The surface this minibinder covers on its target, a bacterial integron gene cassette protein, is mostly helical. It combines a patch of alanine, valine, leucine and methionine side chains with several polar groups, and the 93-residue binder lays its second and fourth helices against it. Nothing here is measured: structures and binding effects alike are computational predictions.

Target sequence: MRNLYTKSLEADIRQACNAAGASEPERNRDGILETTLADGETTVVIVPDEALRLVFKQDGKVTGTAALTGHMASPVMIALLLENANI

Starting binder: LERISEALFEIARQRLEEAGDPSERKFVLLRILGLIADVILEESEDGDYTPDVVDERFEEAIDRIRELVREVDPDIKDEKLDRFIRILRKFIQ

We begin with K80F, on the binder's fourth helix, where the lysine rests against target Asn84 and hydrogen-bonds to the backbone of Asn84 and Asn86. The prediction is a much better binder, and the mutation is carried forward. Phe80 gives up those hydrogen bonds and settles on target Ile87, which binder Arg83 and Phe84 now reach too, while binder Leu30 loses target Leu80 and Leu81. Covering that isoleucine is probably worth more than polar bonds that water can replace.

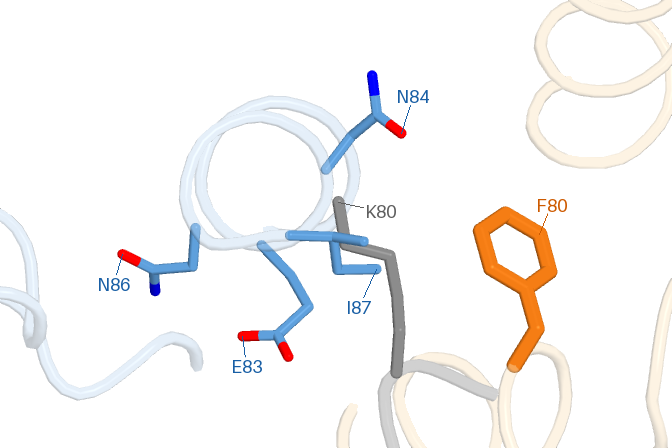
K80F beside target Glu83, Asn84, Asn86 and Ile87, with the old side chain gray, the new one orange and target residues blue. Only one of the repeated predictions is pictured each time, with dashes for its possible hydrogen bonds; a bond that most other predictions lack is treated as absent in the text.

Further along that helix, K90F replaces a lysine that lies against target Ala19 and hydrogen-bonds to its backbone. The mutation is predicted to be strongly unfavorable for binding. The variant has no reliable placement on the target, so we can only infer that the hydrogen bond matters here, or that a ring fits poorly.

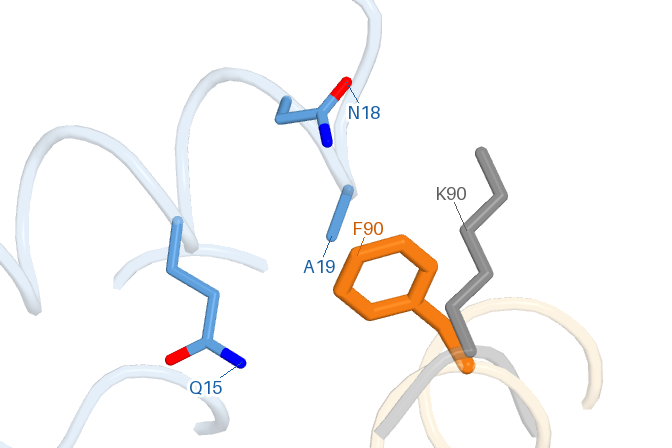
K90F with target Gln15, Asn18 and Ala19.

L30V+L35P takes us to the second helix, where Leu30 touches target Asn84 and Leu35 has no steady partner. All told, this variant is expected to bind more weakly than the best design so far. Val30 meets target Leu80 as well as Asn84, Pro35 grazes target Met72, and binder Arg31 loses that methionine. I suspect the proline, which interrupts helical hydrogen bonding, but the trial cannot separate the two mutations.

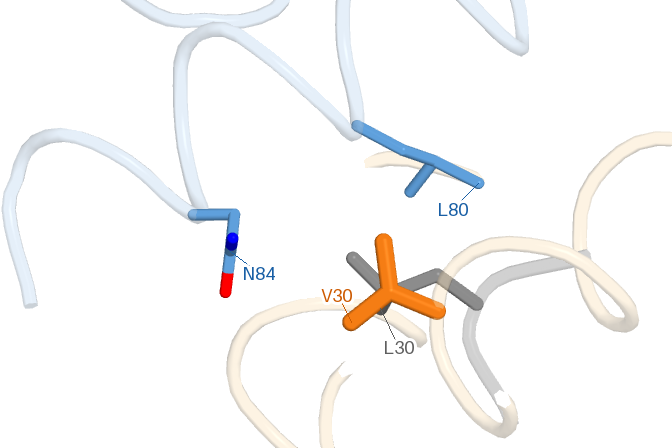
L30V with target Leu80 and Asn84.

L33A+A37N alters two second-helix residues that only brush the target, at Leu80 and Val76 respectively. The binder's modelled hold is far weaker, and no trustworthy pose emerges. Such light contacts hardly explain the loss; removing bulk at one site or adding a polar group at the other could be responsible.

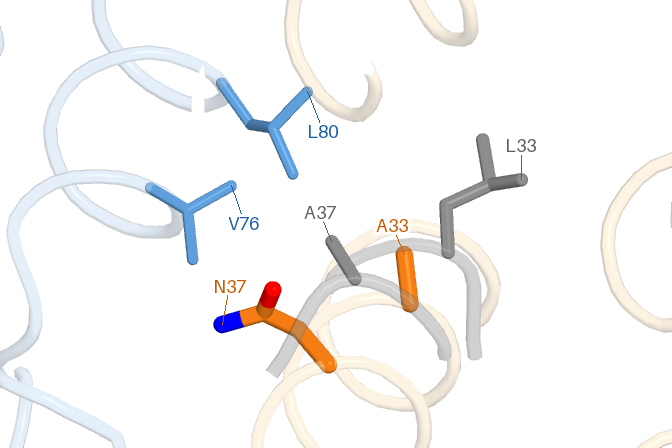
L33A+A37N with target Val76 and Leu80.

L30E+K90R changes both helices, replacing the leucine against target Asn84 and the lysine bonded to the backbone of target Ala19. The computed result is a much worse binder, with no dependable pose. Glutamate may be costly so near the target's leucines, or arginine may not reproduce the lysine's fit.

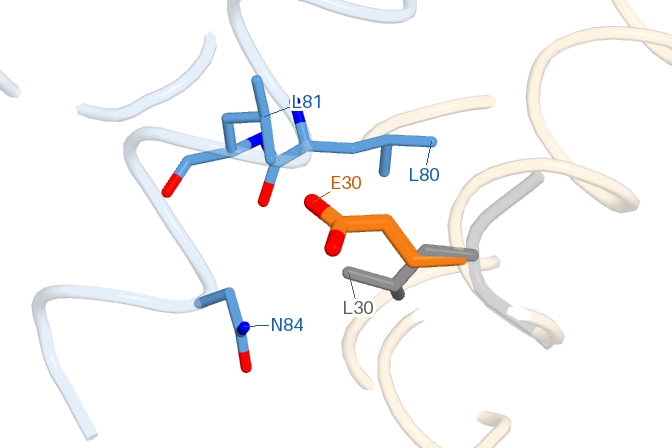
L30E with target Leu80, Leu81 and Asn84.

Next, L33A alone shortens the leucine that skims target Leu80. This is predicted to be highly unfavorable for binding, and the binder's position is again uncertain. So L33A is enough for a large loss without A37N. Since Leu33 scarcely meets the target, it may instead brace the binder's own helices.

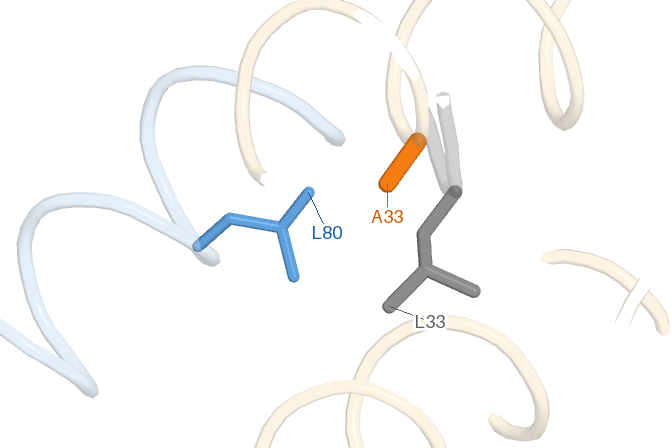
L33A with target Leu80.

F84L replaces a fourth-helix ring nestled among target Leu80, Glu83, Asn84 and Ile87. Overall, the variant is expected to bind much more weakly. Of those partners, the new leucine keeps only Leu80, which binder Leu30 also picks up. Leucine seems unable to span the site as the ring does.

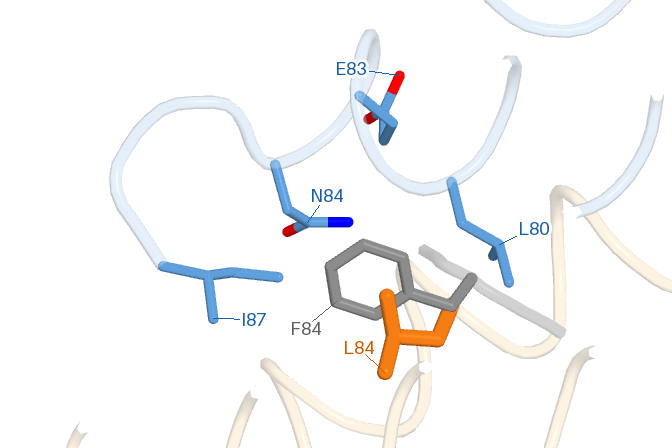
F84L with target Leu80, Glu83, Asn84 and Ile87.

A37E puts glutamate in place of the second-helix alanine that just reaches target Val76. In this variant, the predicted hold on the target is far weaker. Glu37 does lie against Val76, but pressing a charge onto a nonpolar side chain probably strips away water without offering compensation.

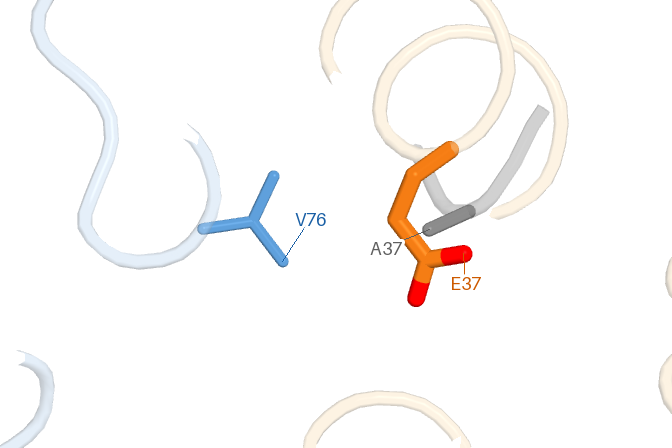
A37E with target Val76.

F84M returns to the ring that contacts target Leu80, Glu83, Asn84 and Ile87. The prediction is essentially no change in binding, and Phe84 stays. Methionine retains Leu80 and Glu83, and binder Leu30 again gains target Leu80. A long, flexible side chain may fill the ring's space better than leucine does.

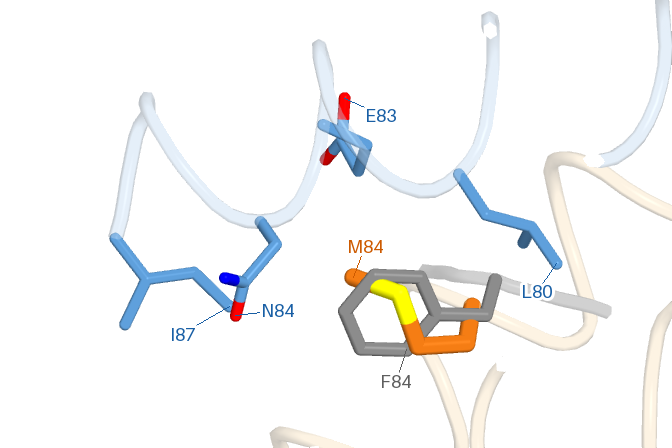
F84M with target Leu80, Glu83, Asn84 and Ile87.

F84V puts valine into that same site, in place of the ring stretching from target Leu80 to Ile87. It is computed to be very unfavorable for binding, and yields no convincing pose. Valine is shorter than leucine and less comfortable in a helix, which fits the idea that this position needs reach as well as hydrophobicity.

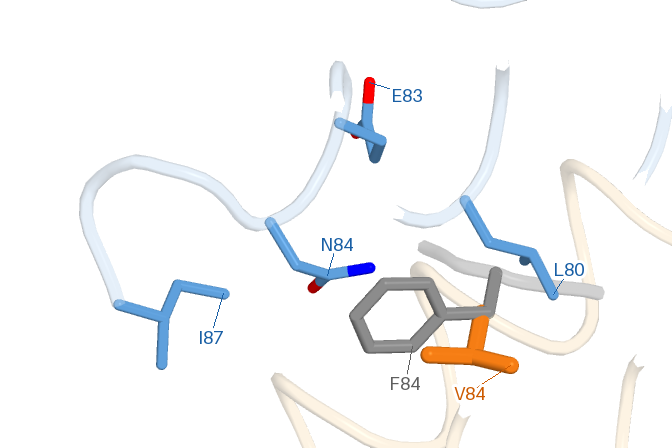
F84V with target Leu80, Glu83, Asn84 and Ile87.

Near the end of the fourth helix, F91R replaces a ring that bridges target Gln15 and Ala19 on one side and Pro75, Val76 and Ala79 on the other. The variant is predicted to bind far more weakly. There is no reliable pose to inspect, but this largely nonpolar site is presumably a poor home for arginine's charge.

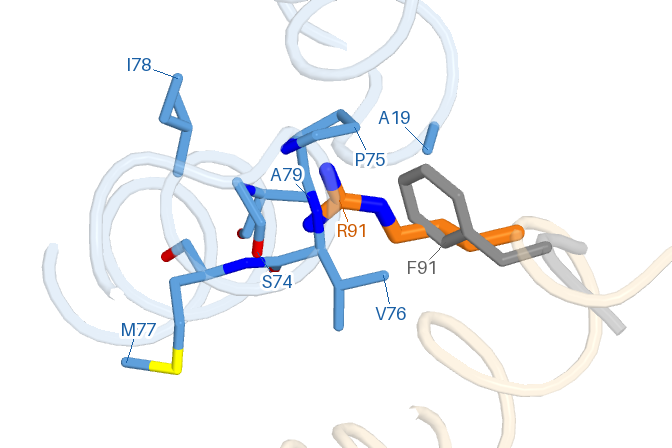
F91R laid onto the earlier design's pose, with target residues including Ala19, Pro75, Val76 and Ala79.

R83T exchanges a fourth-helix arginine that forms a salt bridge with target Glu83 and leans on target Ile87. The modelled grip on the target is much weaker, and the binder cannot be placed with confidence. Short, uncharged threonine cannot supply the salt bridge and probably misses the isoleucine too.

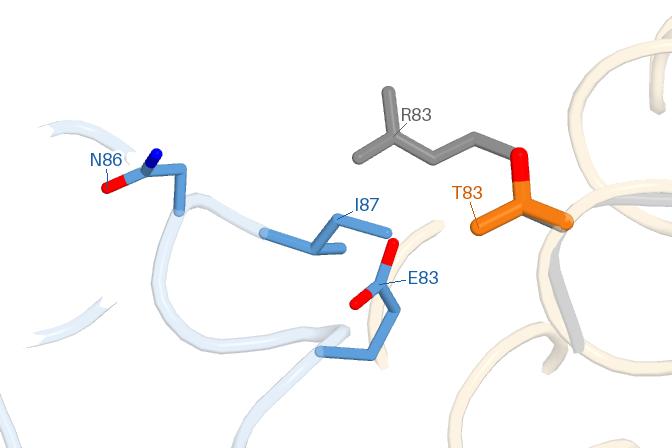
R83T with target Glu83, Asn86 and Ile87.

R83K substitutes lysine for the same arginine against target Glu83 and Ile87. The prediction is a far worse binder. Lysine still touches the glutamate, but both the salt bridge and the isoleucine contact disappear. Positive charge alone appears insufficient; arginine's length and broad, flat tip probably matter.

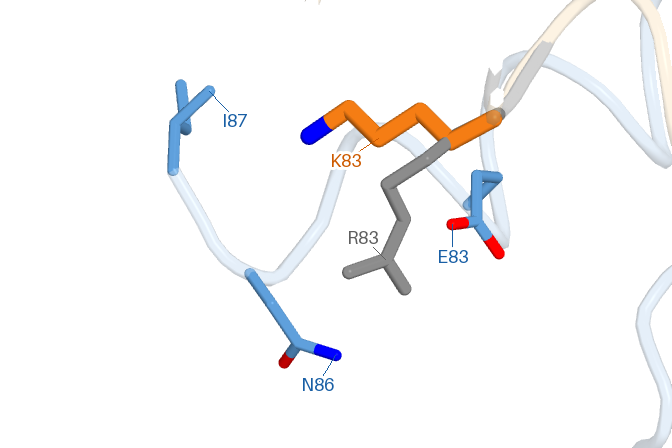
R83K with target Glu83, Asn86 and Ile87.

On the second helix, L30V+R31L changes the leucine touching target Asn84 and the arginine touching target Met72. The pair is predicted to be favorable for binding, and joins K80F in the best design so far. Val30 sits on target Leu80, while Leu31 lightly brushes target Met77 and Leu81. Nearby, binder Leu35 gains target Met72 and Met77, and binder Asp38 gains target Val76. The helix seems to seat better along this nonpolar stretch, though neither mutation can be credited alone.

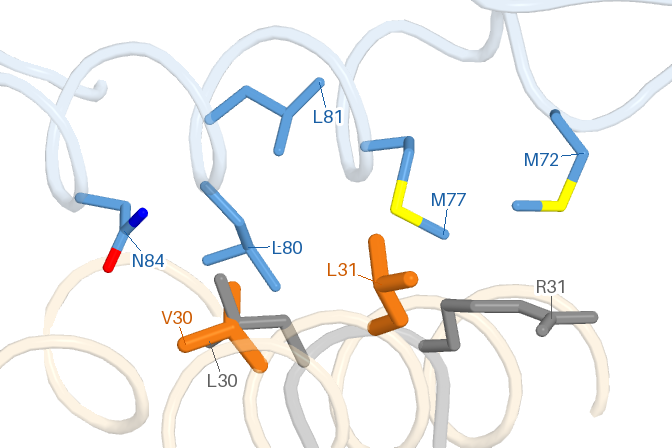
L30V+R31L with target Met72, Met77, Leu80, Leu81 and Asn84.

F84L is then tried on this new background, where the ring still meets target Leu80, Glu83, Asn84 and Ile87. All told, the variant is expected to bind more weakly. Leucine keeps Leu80 and Glu83 but misses the other two. Binder Val30 gains target Asn84 and binder Ile87 gains target Ala79, while binder Asp38 loses target Val76. The penalty is milder than before, but limited reach remains the likely cause.

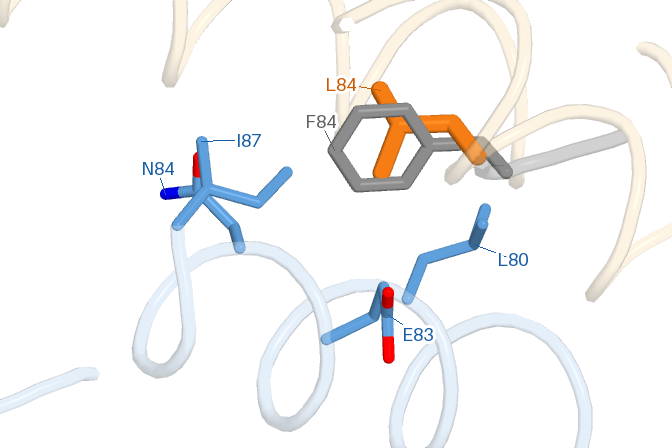
F84L with target Leu80, Glu83, Asn84 and Ile87.

I87W puts tryptophan in place of the binder's fourth-helix isoleucine, which sits among target Ala19, Leu80 and Glu83. The computed hold on the target is far weaker, with no well-defined pose. The large indole may simply not fit where the helices meet.

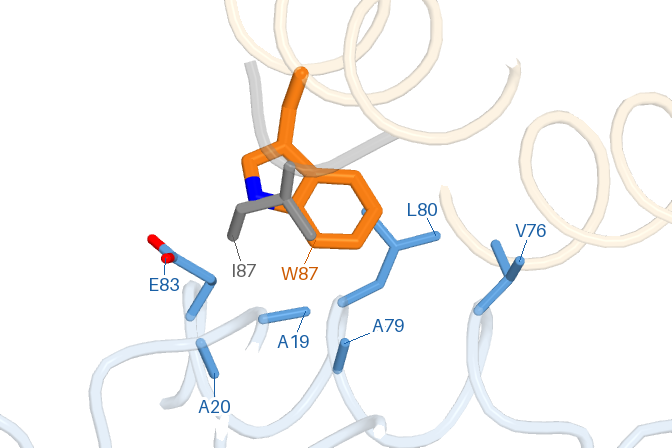
I87W with target Ala19, Ala20, Val76, Ala79, Leu80 and Glu83.

The best design overall is L30V+R31L+K80F. It is predicted to bind far better than the starting design, and its interface is modelled with confidence.

Final binder: LERISEALFEIARQRLEEAGDPSERKFVLVLILGLIADVILEESEDGDYTPDVVDERFEEAIDRIRELVREVDPDIKDEFLDRFIRILRKFIQ

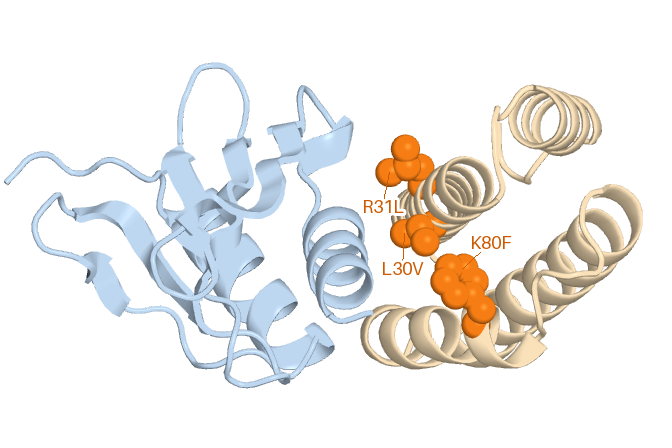
The final complex, with the target pale blue, the binder pale orange and the side chains changed by L30V+R31L+K80F as orange spheres.

For this target, the predictions favor a binder whose fourth helix presents well-fitted hydrophobic side chains. Phe80 covers target Ile87, phenylalanine or methionine at position 84 reaches target Leu80 and Glu83, the binder's Ile87 and Leu88 rest on target Leu80, and Phe91 lies between target Ala19 and Val76. Beside them, the favored polar contacts are binder Arg83 with target Glu83 and binder Lys90 with the backbone of target Ala19.

On the second helix, they favor Val30 and Leu31 as a pair, with Leu33 retained and alanine at position 37. In that arrangement binder Leu35 lies on target Met72 and Met77, and binder Asp38 hydrogen-bonds to target Ser74. The binder changes they argue against are leucine or valine at 84, tryptophan at 87, phenylalanine at 90, arginine at 91, glutamate at 37, alanine at 33, probably proline within the second helix, and even as mild a swap as lysine for Arg83.